Side-chain preferences of a minibinder against an isoprenylcysteine carboxyl methyltransferase

The starting design is a 71-residue minibinder whose two helices lie against a largely helical, hydrophobic face of isoprenylcysteine carboxyl methyltransferase from an Acidobacteriota bacterium. All structures and binding effects here are inferred by computation, not observed.

Target sequence: MNSLALCALAFGPMILEARLSARHDAVLRRRGAVEPPGDVYRTMQLCYPGAFLAMIGEGFLRDARVDDAGAIGLALFAAAKMLKYWAMRTLQERWTFRVLVPPGSSRVAGGPYRFMRHPNYAAVLGELAGIALMTHAWIAGPAGIALFAVLIRRRIRVEERALGIELRG

Starting design: MKKIIKEAMKLEKKANKAEAKVEALEKAGASSKEIKKAKKEYEKVKKKFAKVFFKLMIAIYDQFLHHAFHN

In silico complex, binder last:
């Protein structure tokens, strides 16, 4: 297993996404968006790269080998990234790692949002599952996915409440 | 970070080469002594790589957090 290639695959895009998210945060705040209480942003930003590092570390320690499960994992990761970038392109400057809903916002219904409420979070779970398969991470994979299922559920509640307030106004 | 990445790449290449040598000796039906010696060399290089690799992983993690928490 090429551990450095896995790091580049997981973290290269992730750092670029974080830079773009920070830029979009500034735009949304200028539009009057404020962060709602109870958001799990800090926990998610610690755990997202942490889960990938844990999986890659587990794969390294197990001497994980390239196999058919790894090929499926790569395909899943790529498909998840494509879904994420489709969602990001649809949301444009509204896409961010944070919960920031400007006054007067409406629900986005274009692109992948035509088919699901939260394609961006489905993409995150797909990324985690893809890397877990590539690394044969039998501990860090299930643990990370379970953790993110919980965090995403909490994140969605915060987002839907914030959007519901703006739709009622 | 460029210097750490270069060292990590060098050590990963060495580790892969040492692993390939173990596999080649196993396929050729080499003696247990030859295989054990090659496995020891692989583990030695893998330990060296592991130290640099985990240091690099921490640096990458810190860089991500910098962009996530410092506007």
């Amino acid at each position: 297993m090429n551990s450095l290639a896995l790091c580049a695959l997981a973290f290269g895009p992730m750092i670029l996404e974080a830079r773009l998210s920070a830029r979009h945060d500034a735009v949304l705040r200028r539009r009057g968006a404020v962060e709602p209480p109870g958001d799990v942003y800090r926990t998610m930003q610690l755990c997202y790269p942490g889960a990938f590092l844990a999986m890659i570390g587990e794969g390294f320690l197990r001497d994980a080998r390239v196999d058919d499960a790894g090929a499926i994992g790569l395909a899943l990761f790529a498909a998840a990234k494509m879904l994420k970038y489709w969602a990001m392109r649809t949301l444009q400057e509204r896409w961010t790692f944070r919960v920031l809903v400007p006054p007067g916002s409406s629900r986005v219904a274009g692109g992948p949002y035509r088919f699901m409420r939260h394609p961006n979070y489905a993409a995150v779970l797909g990324e985690l599952a893809g890397i877990a398969l590539m690394t044969h991470a039998w501990i860090a994979g299930p643990a990370g996915i379970a953790l993110f299922a919980v965090l995403i559920r909490r994140r969605i509640r915060v987002e839907e409440r914030a959007l519901g307030i703006e739709l009622r106004g | 970070m460029k210097k750490i990445i270069k060292e990590a790449m060098k050590l990963e290449k060495k580790a892969n080469k040492a692993e390939a040598k173990v596999e080649a000796l196993e396929k050729a039906g080499a003696s247990s002594k030859e295989i054990k010696k090659a496995k020891k060399e692989y583990e030695k290089v893998k330990k060296k790589f592991a130290k640099v690799f985990f240091k690099l992983m921490i640096a990458i993690y810190d860089q991500f957090l910098h962009h996530a928490f410092h506007n």

The binder's second helix supplies most of the interface, with nonpolar side chains running from Phe49 to Phe69. Its first helix covers target Leu4, and polar residues from both helices meet the loop carrying target Asp63 and Arg65. This is the initial working design, and each new design is compared with the working design from which it derives. Mutations are always in the binder.

With Lys46 to His and Ala68 to Gly, predicted affinity falls. Lysine forms a salt bridge with target Asp63 and a hydrogen bond to the backbone of target Phe60, whereas the shorter histidine only grazes that phenylalanine. Glycine gives up alanine's contact with target Gln45, and its backbone hydrogen bond moves from target Tyr41 to Arg42. Either mutation could be responsible.

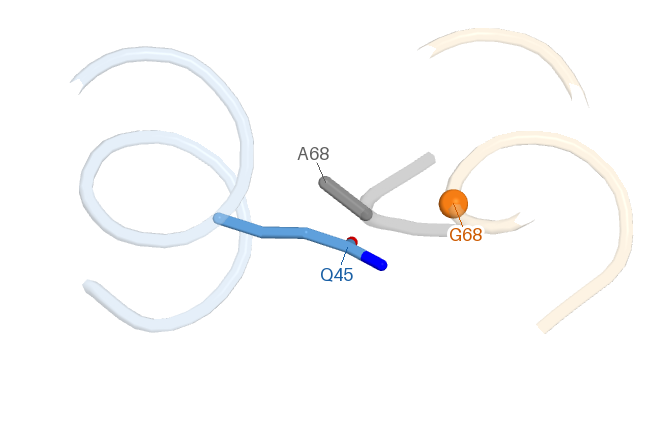
Ala68 to Gly near target Gln45, with the old binder overlaid on the new pose, the old side chain gray, the new residue orange and the target blue. Here and below, any dashes link polar atoms that lie close in one sampled model; only those that persist from model to model count as bonds in the text.

Leu56 to Phe is predicted to improve binding. Leucine scarcely reaches target Leu4, while the larger ring rests against both Leu4 and Cys7 of the target, probably filling spare hydrophobic space. Phe56 enters the working design.

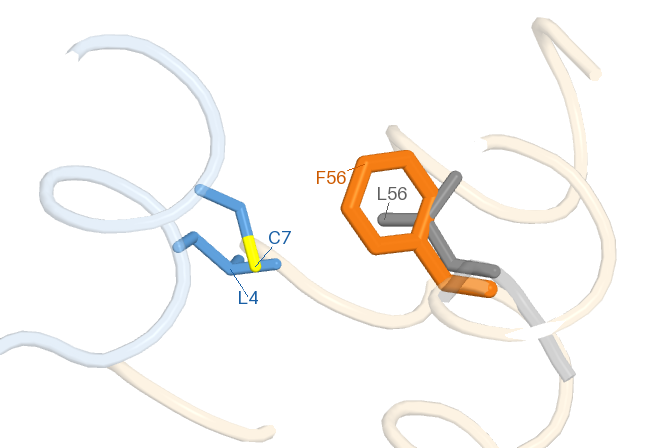
Leu56 to Phe beside target Leu4 and Cys7.

Lys46 to Tyr comes out far behind in the prediction. No reliable placement of the binder emerges, so the new contacts are unknown, but a neutral ring cannot reproduce lysine's salt bridge with target Asp63.

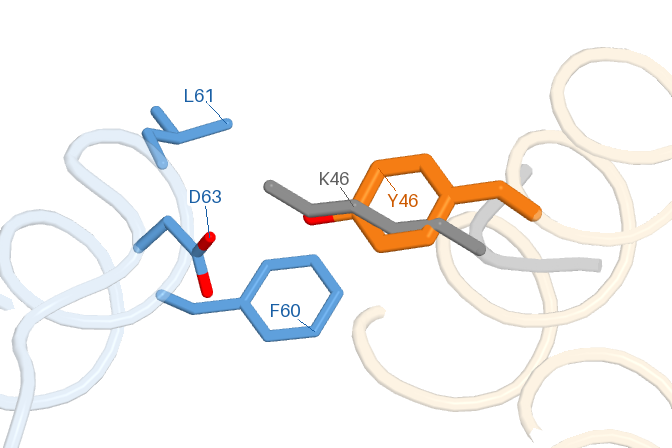
Lys46 to Tyr with target Phe60, Leu61 and Asp63.

Phe64 to Met is predicted to impair binding. The ring spans target Phe11, Met14, Ile15, Gln45 and Pro49, of which methionine retains only Met14 and Ile15. A narrow, flexible chain appears less able to bridge the two target helices that meet here.

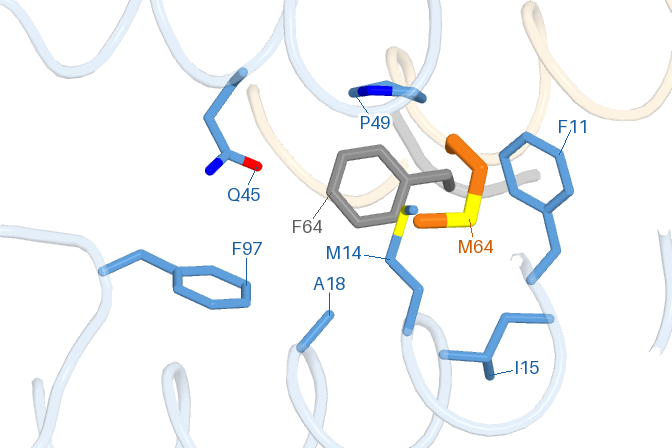
Phe64 to Met among target Phe11, Met14, Ile15, Gln45 and Pro49.

For Ala8 to Ser with Lys46 to Phe, the predicted effect is strongly negative. The complex is too uncertain to interpret. Serine adds polarity where alanine touches target Leu4, although the tyrosine result suggests that an aromatic residue at position 46 could suffice to explain the loss.

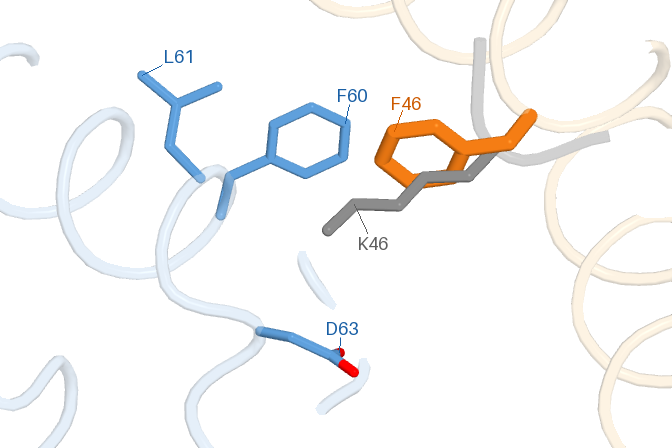
Lys46 to Phe with target Phe60, Leu61 and Asp63.

When Glu12 to Asp is combined with Tyr42 to Arg, predicted affinity falls sharply. Glutamate hydrogen-bonds to the backbone of target Ser3 and Leu4, at the start of a helix, where exposed amides suit a carboxylate. Aspartate has the same charge but seems too short to form these bonds. Arginine also loses tyrosine's hydrogen bond to target Asp63 and finds no lasting partner, so both mutations may contribute.

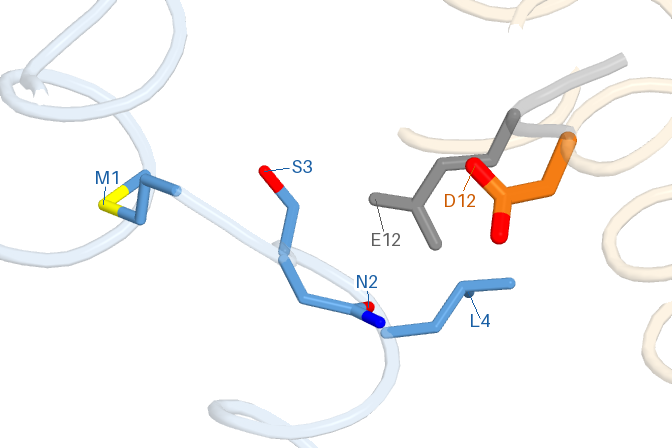
Glu12 to Asp beside target Asn2, Ser3 and Leu4.

The design carrying Phe64 to Tyr and His67 to Trp comes out ahead in the prediction. Tyrosine keeps a ring against target Met14, Gln45 and Pro49 and adds a hydrogen bond to the glutamine, which suits a partly polar site. Where histidine touches target Ile15 and Arg19, the broader tryptophan lies along Ala18, Arg19 and Ala22, whose small alanines plausibly leave room for it. The gain cannot be assigned to either mutation alone, and both join the working design.

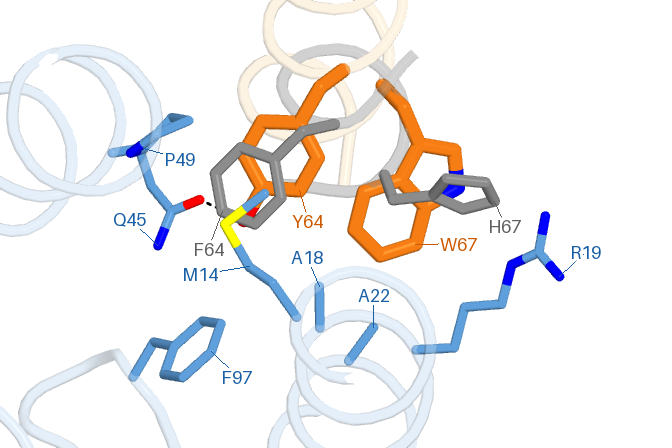
Phe64 to Tyr and His67 to Trp with target Met14, Ala18, Arg19, Ala22, Gln45 and Pro49.

Tyr61 to Lys with Trp67 to Phe is predicted to impair binding severely. Tyrosine covers target Pro49, Gly50 and Leu53 and hydrogen-bonds to the backbone of target Leu46. Lysine retains only the Leu53 contact and brings a charge to a nonpolar surface, a likely penalty. Phenylalanine at position 67 meanwhile exchanges target Ala22 for Ile15.

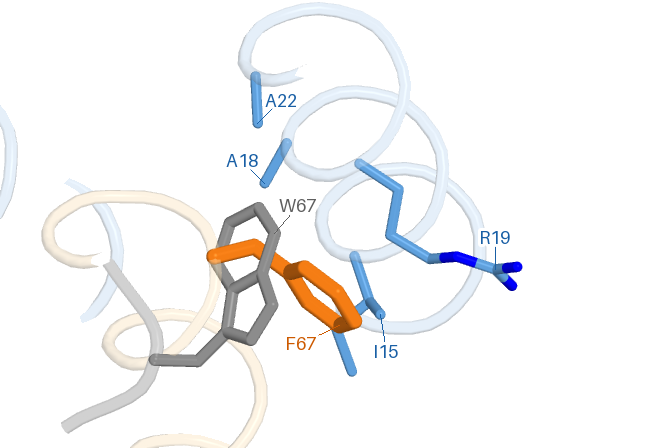
Trp67 to Phe beside target Ile15, Ala18, Arg19 and Ala22.

The predicted effect of Ile58 to Leu and Ala68 to Pro is negative. Neither residue at position 58 engages the target consistently. Proline loses alanine's backbone hydrogen bond to target Tyr41 and its contact with target Gln45, and binder Tyr64 also parts from that glutamine. Proline's tendency to distort helices is a possible cause.

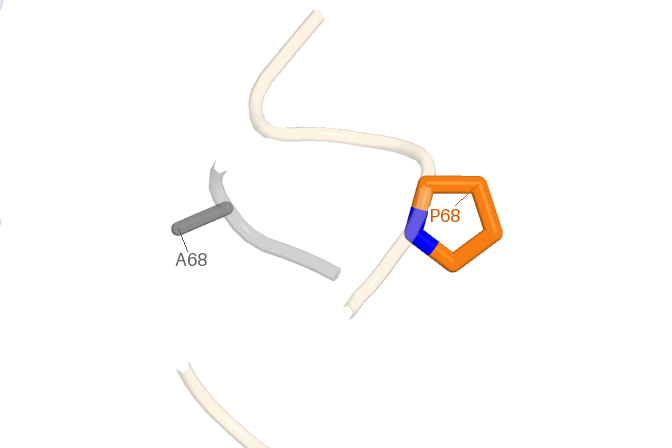
Ala68 to Pro, with the old binder overlaid on the new pose and no target residue near enough to draw.

Ala50 to Leu with Tyr61 to Trp comes out well behind in the prediction. Locally, little seems lost: leucine adds target Leu61 to alanine's contact with Phe60, and tryptophan preserves tyrosine's interactions. However, binder Phe53 and Phe54 both lose target Phe60, suggesting that added bulk at one or both sites disturbs the packing between them.

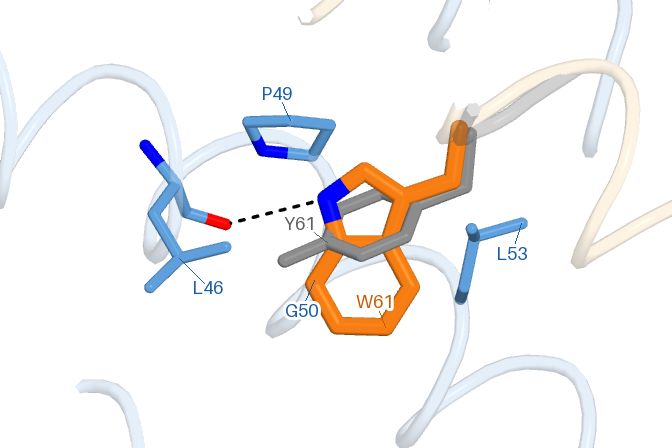
Tyr61 to Trp with target Leu46, Pro49, Gly50 and Leu53.

After Leu65 to Phe and Asn71 to Lys, predicted affinity falls steeply. Phenylalanine touches target Leu46 just as leucine does, while lysine lacks asparagine's backbone hydrogen bond to target Arg98. Farther away, binder Lys46 loses its hydrogen bond to target Phe60. These changes do not clearly account for so large an effect.

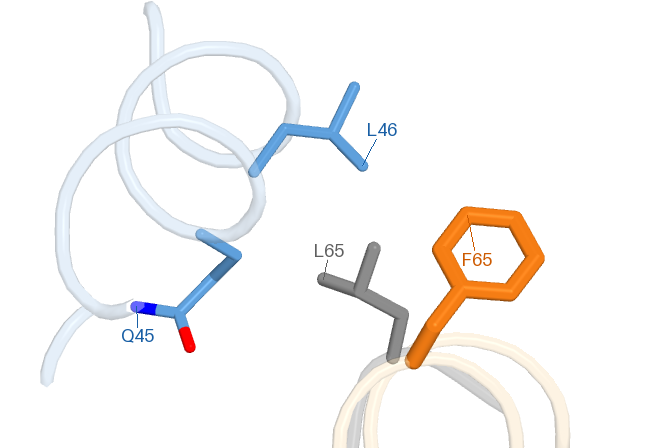
Leu65 to Phe beside target Gln45 and Leu46.

Glu23 to Gln together with Tyr64 to Asn has a strongly negative predicted effect. Neutral glutamine gives up the salt bridge to target Arg65. Asparagine touches target Phe11 and Pro49 but leaves Met14, Ala18 and Gln45. This agrees with the methionine result in pointing to a ring at position 64, although the lost charge may also matter.

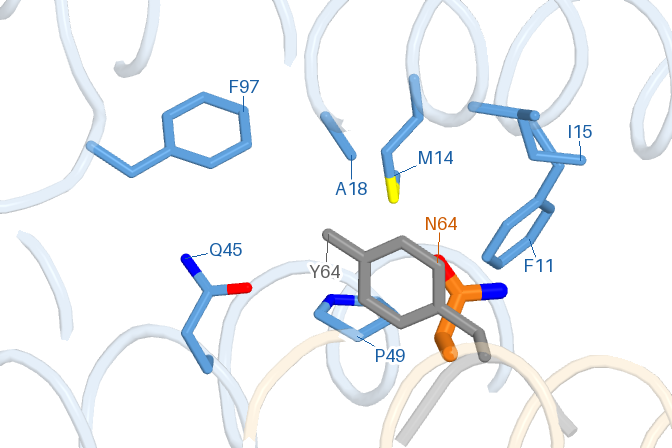
Tyr64 to Asn among target Phe11, Met14, Ala18, Gln45 and Pro49.

Combining Ala8 to Met with Ala50 to Trp is predicted to impair binding greatly. Methionine stays on target Leu4, and tryptophan reaches target Gly57 as well as Phe60. Yet binder Glu12 and Lys46, each a helical turn from a mutation, lose their hydrogen bonds to the backbones of target Leu4 and Phe60, respectively. The larger side chains may crowd these neighbors out of position.

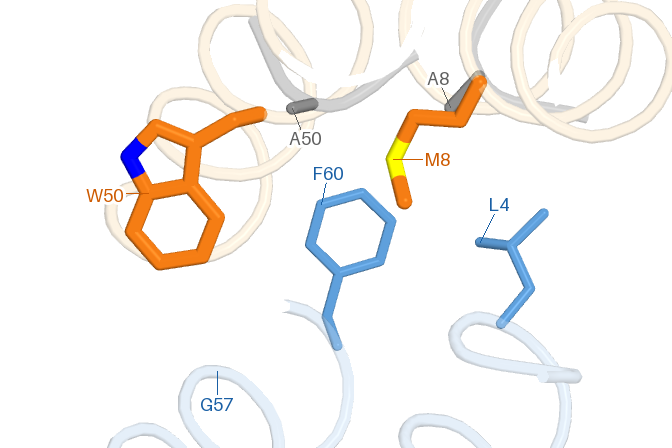
Ala8 to Met and Ala50 to Trp with target Leu4, Gly57 and Phe60.

A design with Glu19 to Arg and Lys46 to Asp comes out behind in the prediction. At position 19, arginine trades a salt bridge with target Arg65 for one with target Asp63, but now sits near the like charge of Arg65. Aspartate at position 46 loses lysine's salt bridge and hydrogen bond, and the new pairing apparently fails to compensate.

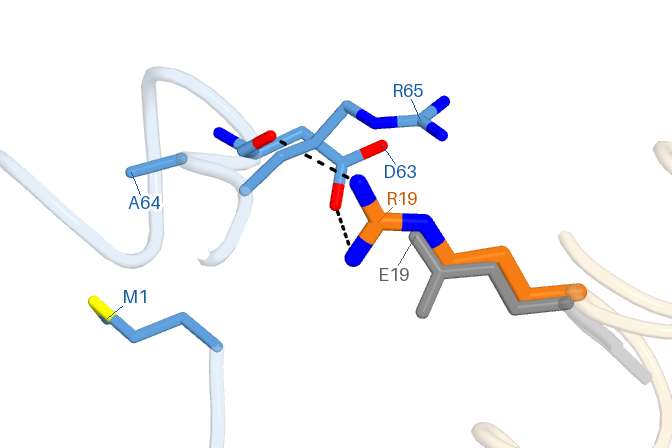
Glu19 to Arg near target Asp63, Ala64 and Arg65.

With Leu65 to His and Trp67 to His, the predicted effect is negative. Histidine at position 65 only brushes target Leu46, against which leucine rests. At position 67, it returns to target Ile15 and Arg19, leaving Ala18 and Ala22. Both mutations reduce nonpolar coverage, which may explain the result.

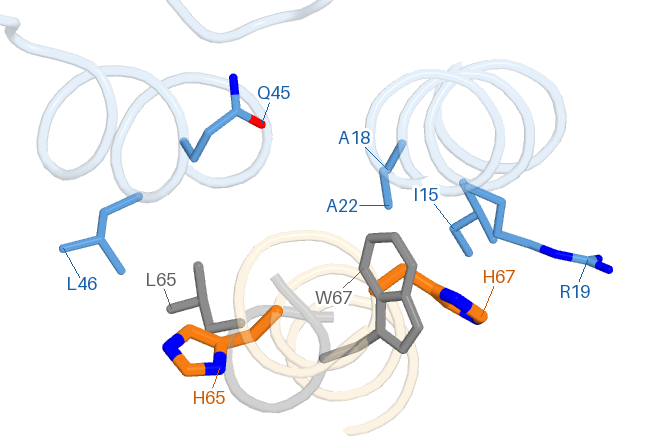
Leu65 to His and Trp67 to His with target Ile15, Ala18, Arg19, Ala22 and Leu46.

Met57 to Leu and Tyr61 to Met make predicted affinity fall markedly. Leucine maintains the contact with target Leu53. Methionine at position 61 still touches target Pro49 and Leu53, but loses Gly50 and the hydrogen bond to the Leu46 backbone. Hydrophobicity alone may therefore be insufficient there, though the two mutations are not separated.

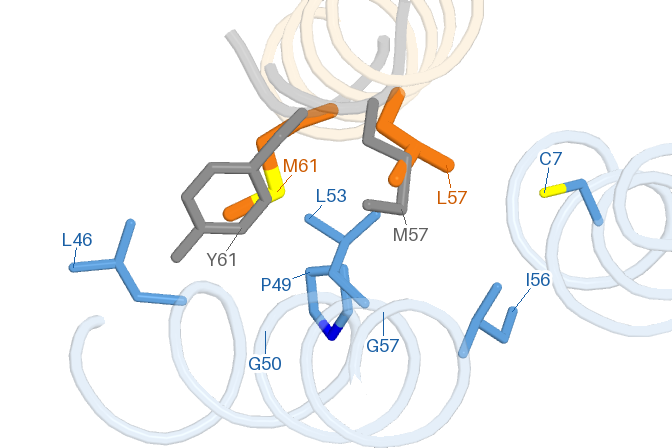
Met57 to Leu and Tyr61 to Met with target Leu46, Pro49, Gly50 and Leu53.

Ala8 to Arg paired with Ile60 to Thr comes out far behind in the prediction. The binder's position cannot be established, so any explanation rests on the old contacts. Arginine introduces a long, charged chain where alanine meets target Leu4, and threonine offers target Phe11 less nonpolar surface than isoleucine does.

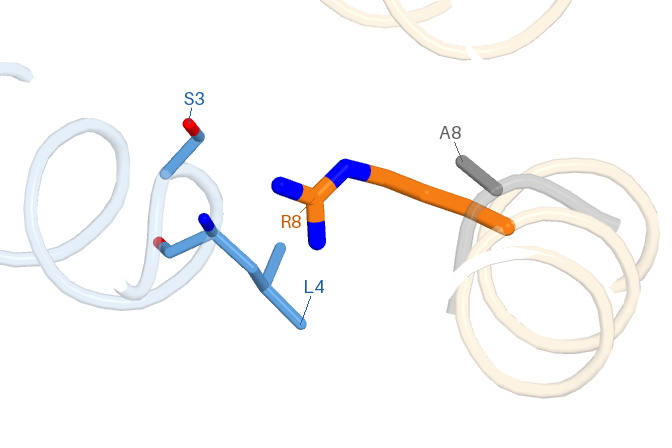
Ala8 to Arg with target Ser3 and Leu4.

For Glu19 to Asp with Ala50 to Gly, predicted affinity rises. Aspartate keeps the salt bridge with target Arg65 but no longer lies close to target Asp63, which probably relieves repulsion. Glycine has less contact with target Phe60 than alanine does, so its contribution is unclear, although binder Lys46 now also rests against target Asp63. Both mutations pass into the working design.

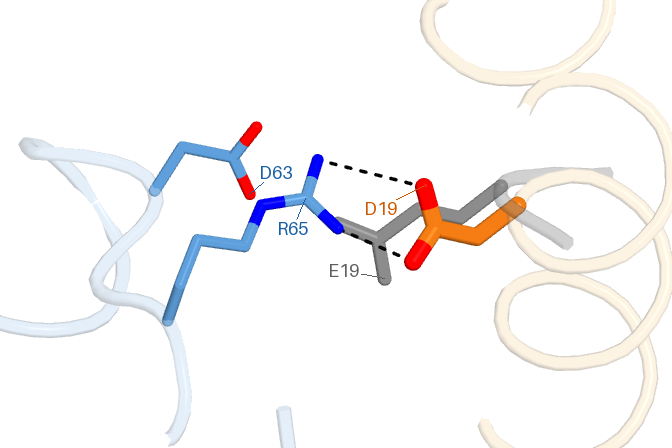
Glu19 to Asp near target Asp63 and Arg65.

Ala68 to Tyr is predicted to impair binding. Alanine meets only target Tyr41 and Gln45, whereas tyrosine hydrogen-bonds to both and also reaches target Ala18 and Phe97. However, binder Tyr64 loses its hold on target Gln45, and binder Trp67 leaves target Ala22. The new ring seems to gain its contacts at its neighbors' expense.

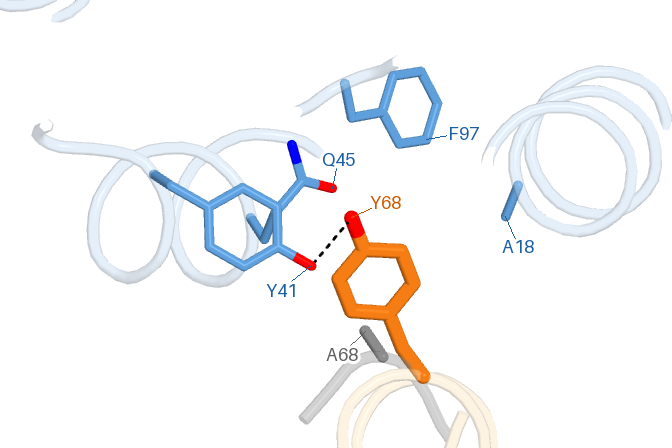
Ala68 to Tyr among target Ala18, Tyr41, Gln45 and Phe97.

The best design overall carries Glu19 to Asp, Ala50 to Gly, Leu56 to Phe, Phe64 to Tyr and His67 to Trp. It comes out far ahead of the starting design in the prediction, and its interface is modelled with confidence.

Final design: MKKIIKEAMKLEKKANKADAKVEALEKAGASSKEIKKAKKEYEKVKKKFGKVFFKFMIAIYDQYLHWAFHN

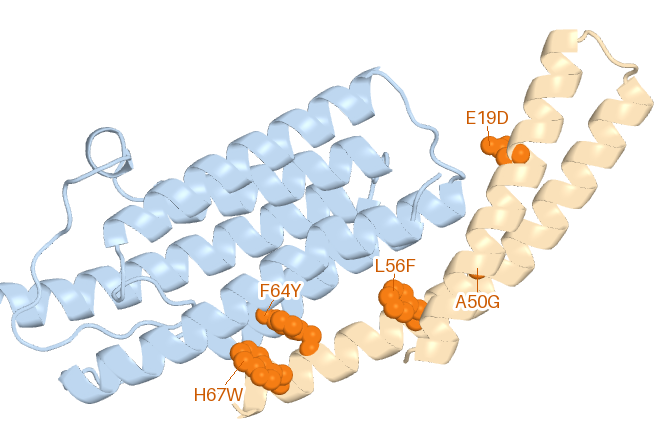
The whole final complex, with the target pale blue, the binder pale orange and the side chains that differ from the start as orange spheres.

Against this target, the predictions favor a hydrophobic helix with aromatic residues at particular sites. Binder Phe56 covers target Leu4 and Cys7, and binder Trp67 lies along target Ala18, Arg19 and Ala22. Tyrosines at binder positions 61 and 64 combine ring packing with hydrogen bonds, to the target's Leu46 backbone and Gln45, respectively. Binder Phe49, Phe53, Phe54 and Phe69 extend this surface but are not varied here. The favored polar residues appear to depend on reach as well as charge: binder Glu12 for the backbone of target Ser3 and Leu4, binder Lys46 for target Phe60 and Asp63, and binder Asp19 for target Arg65.

The predictions also favor small residues at binder positions 8, 50 and 68, with alanine at 8 and 68. They disfavor replacing Lys46, especially with tyrosine or phenylalanine, removing the rings at 61 and 64, and adding bulk that displaces a neighbor's hydrogen bond. The preferences at positions 46, 56, 64 and 68 have support from single mutations, while the others rest on paired mutations and are less certain.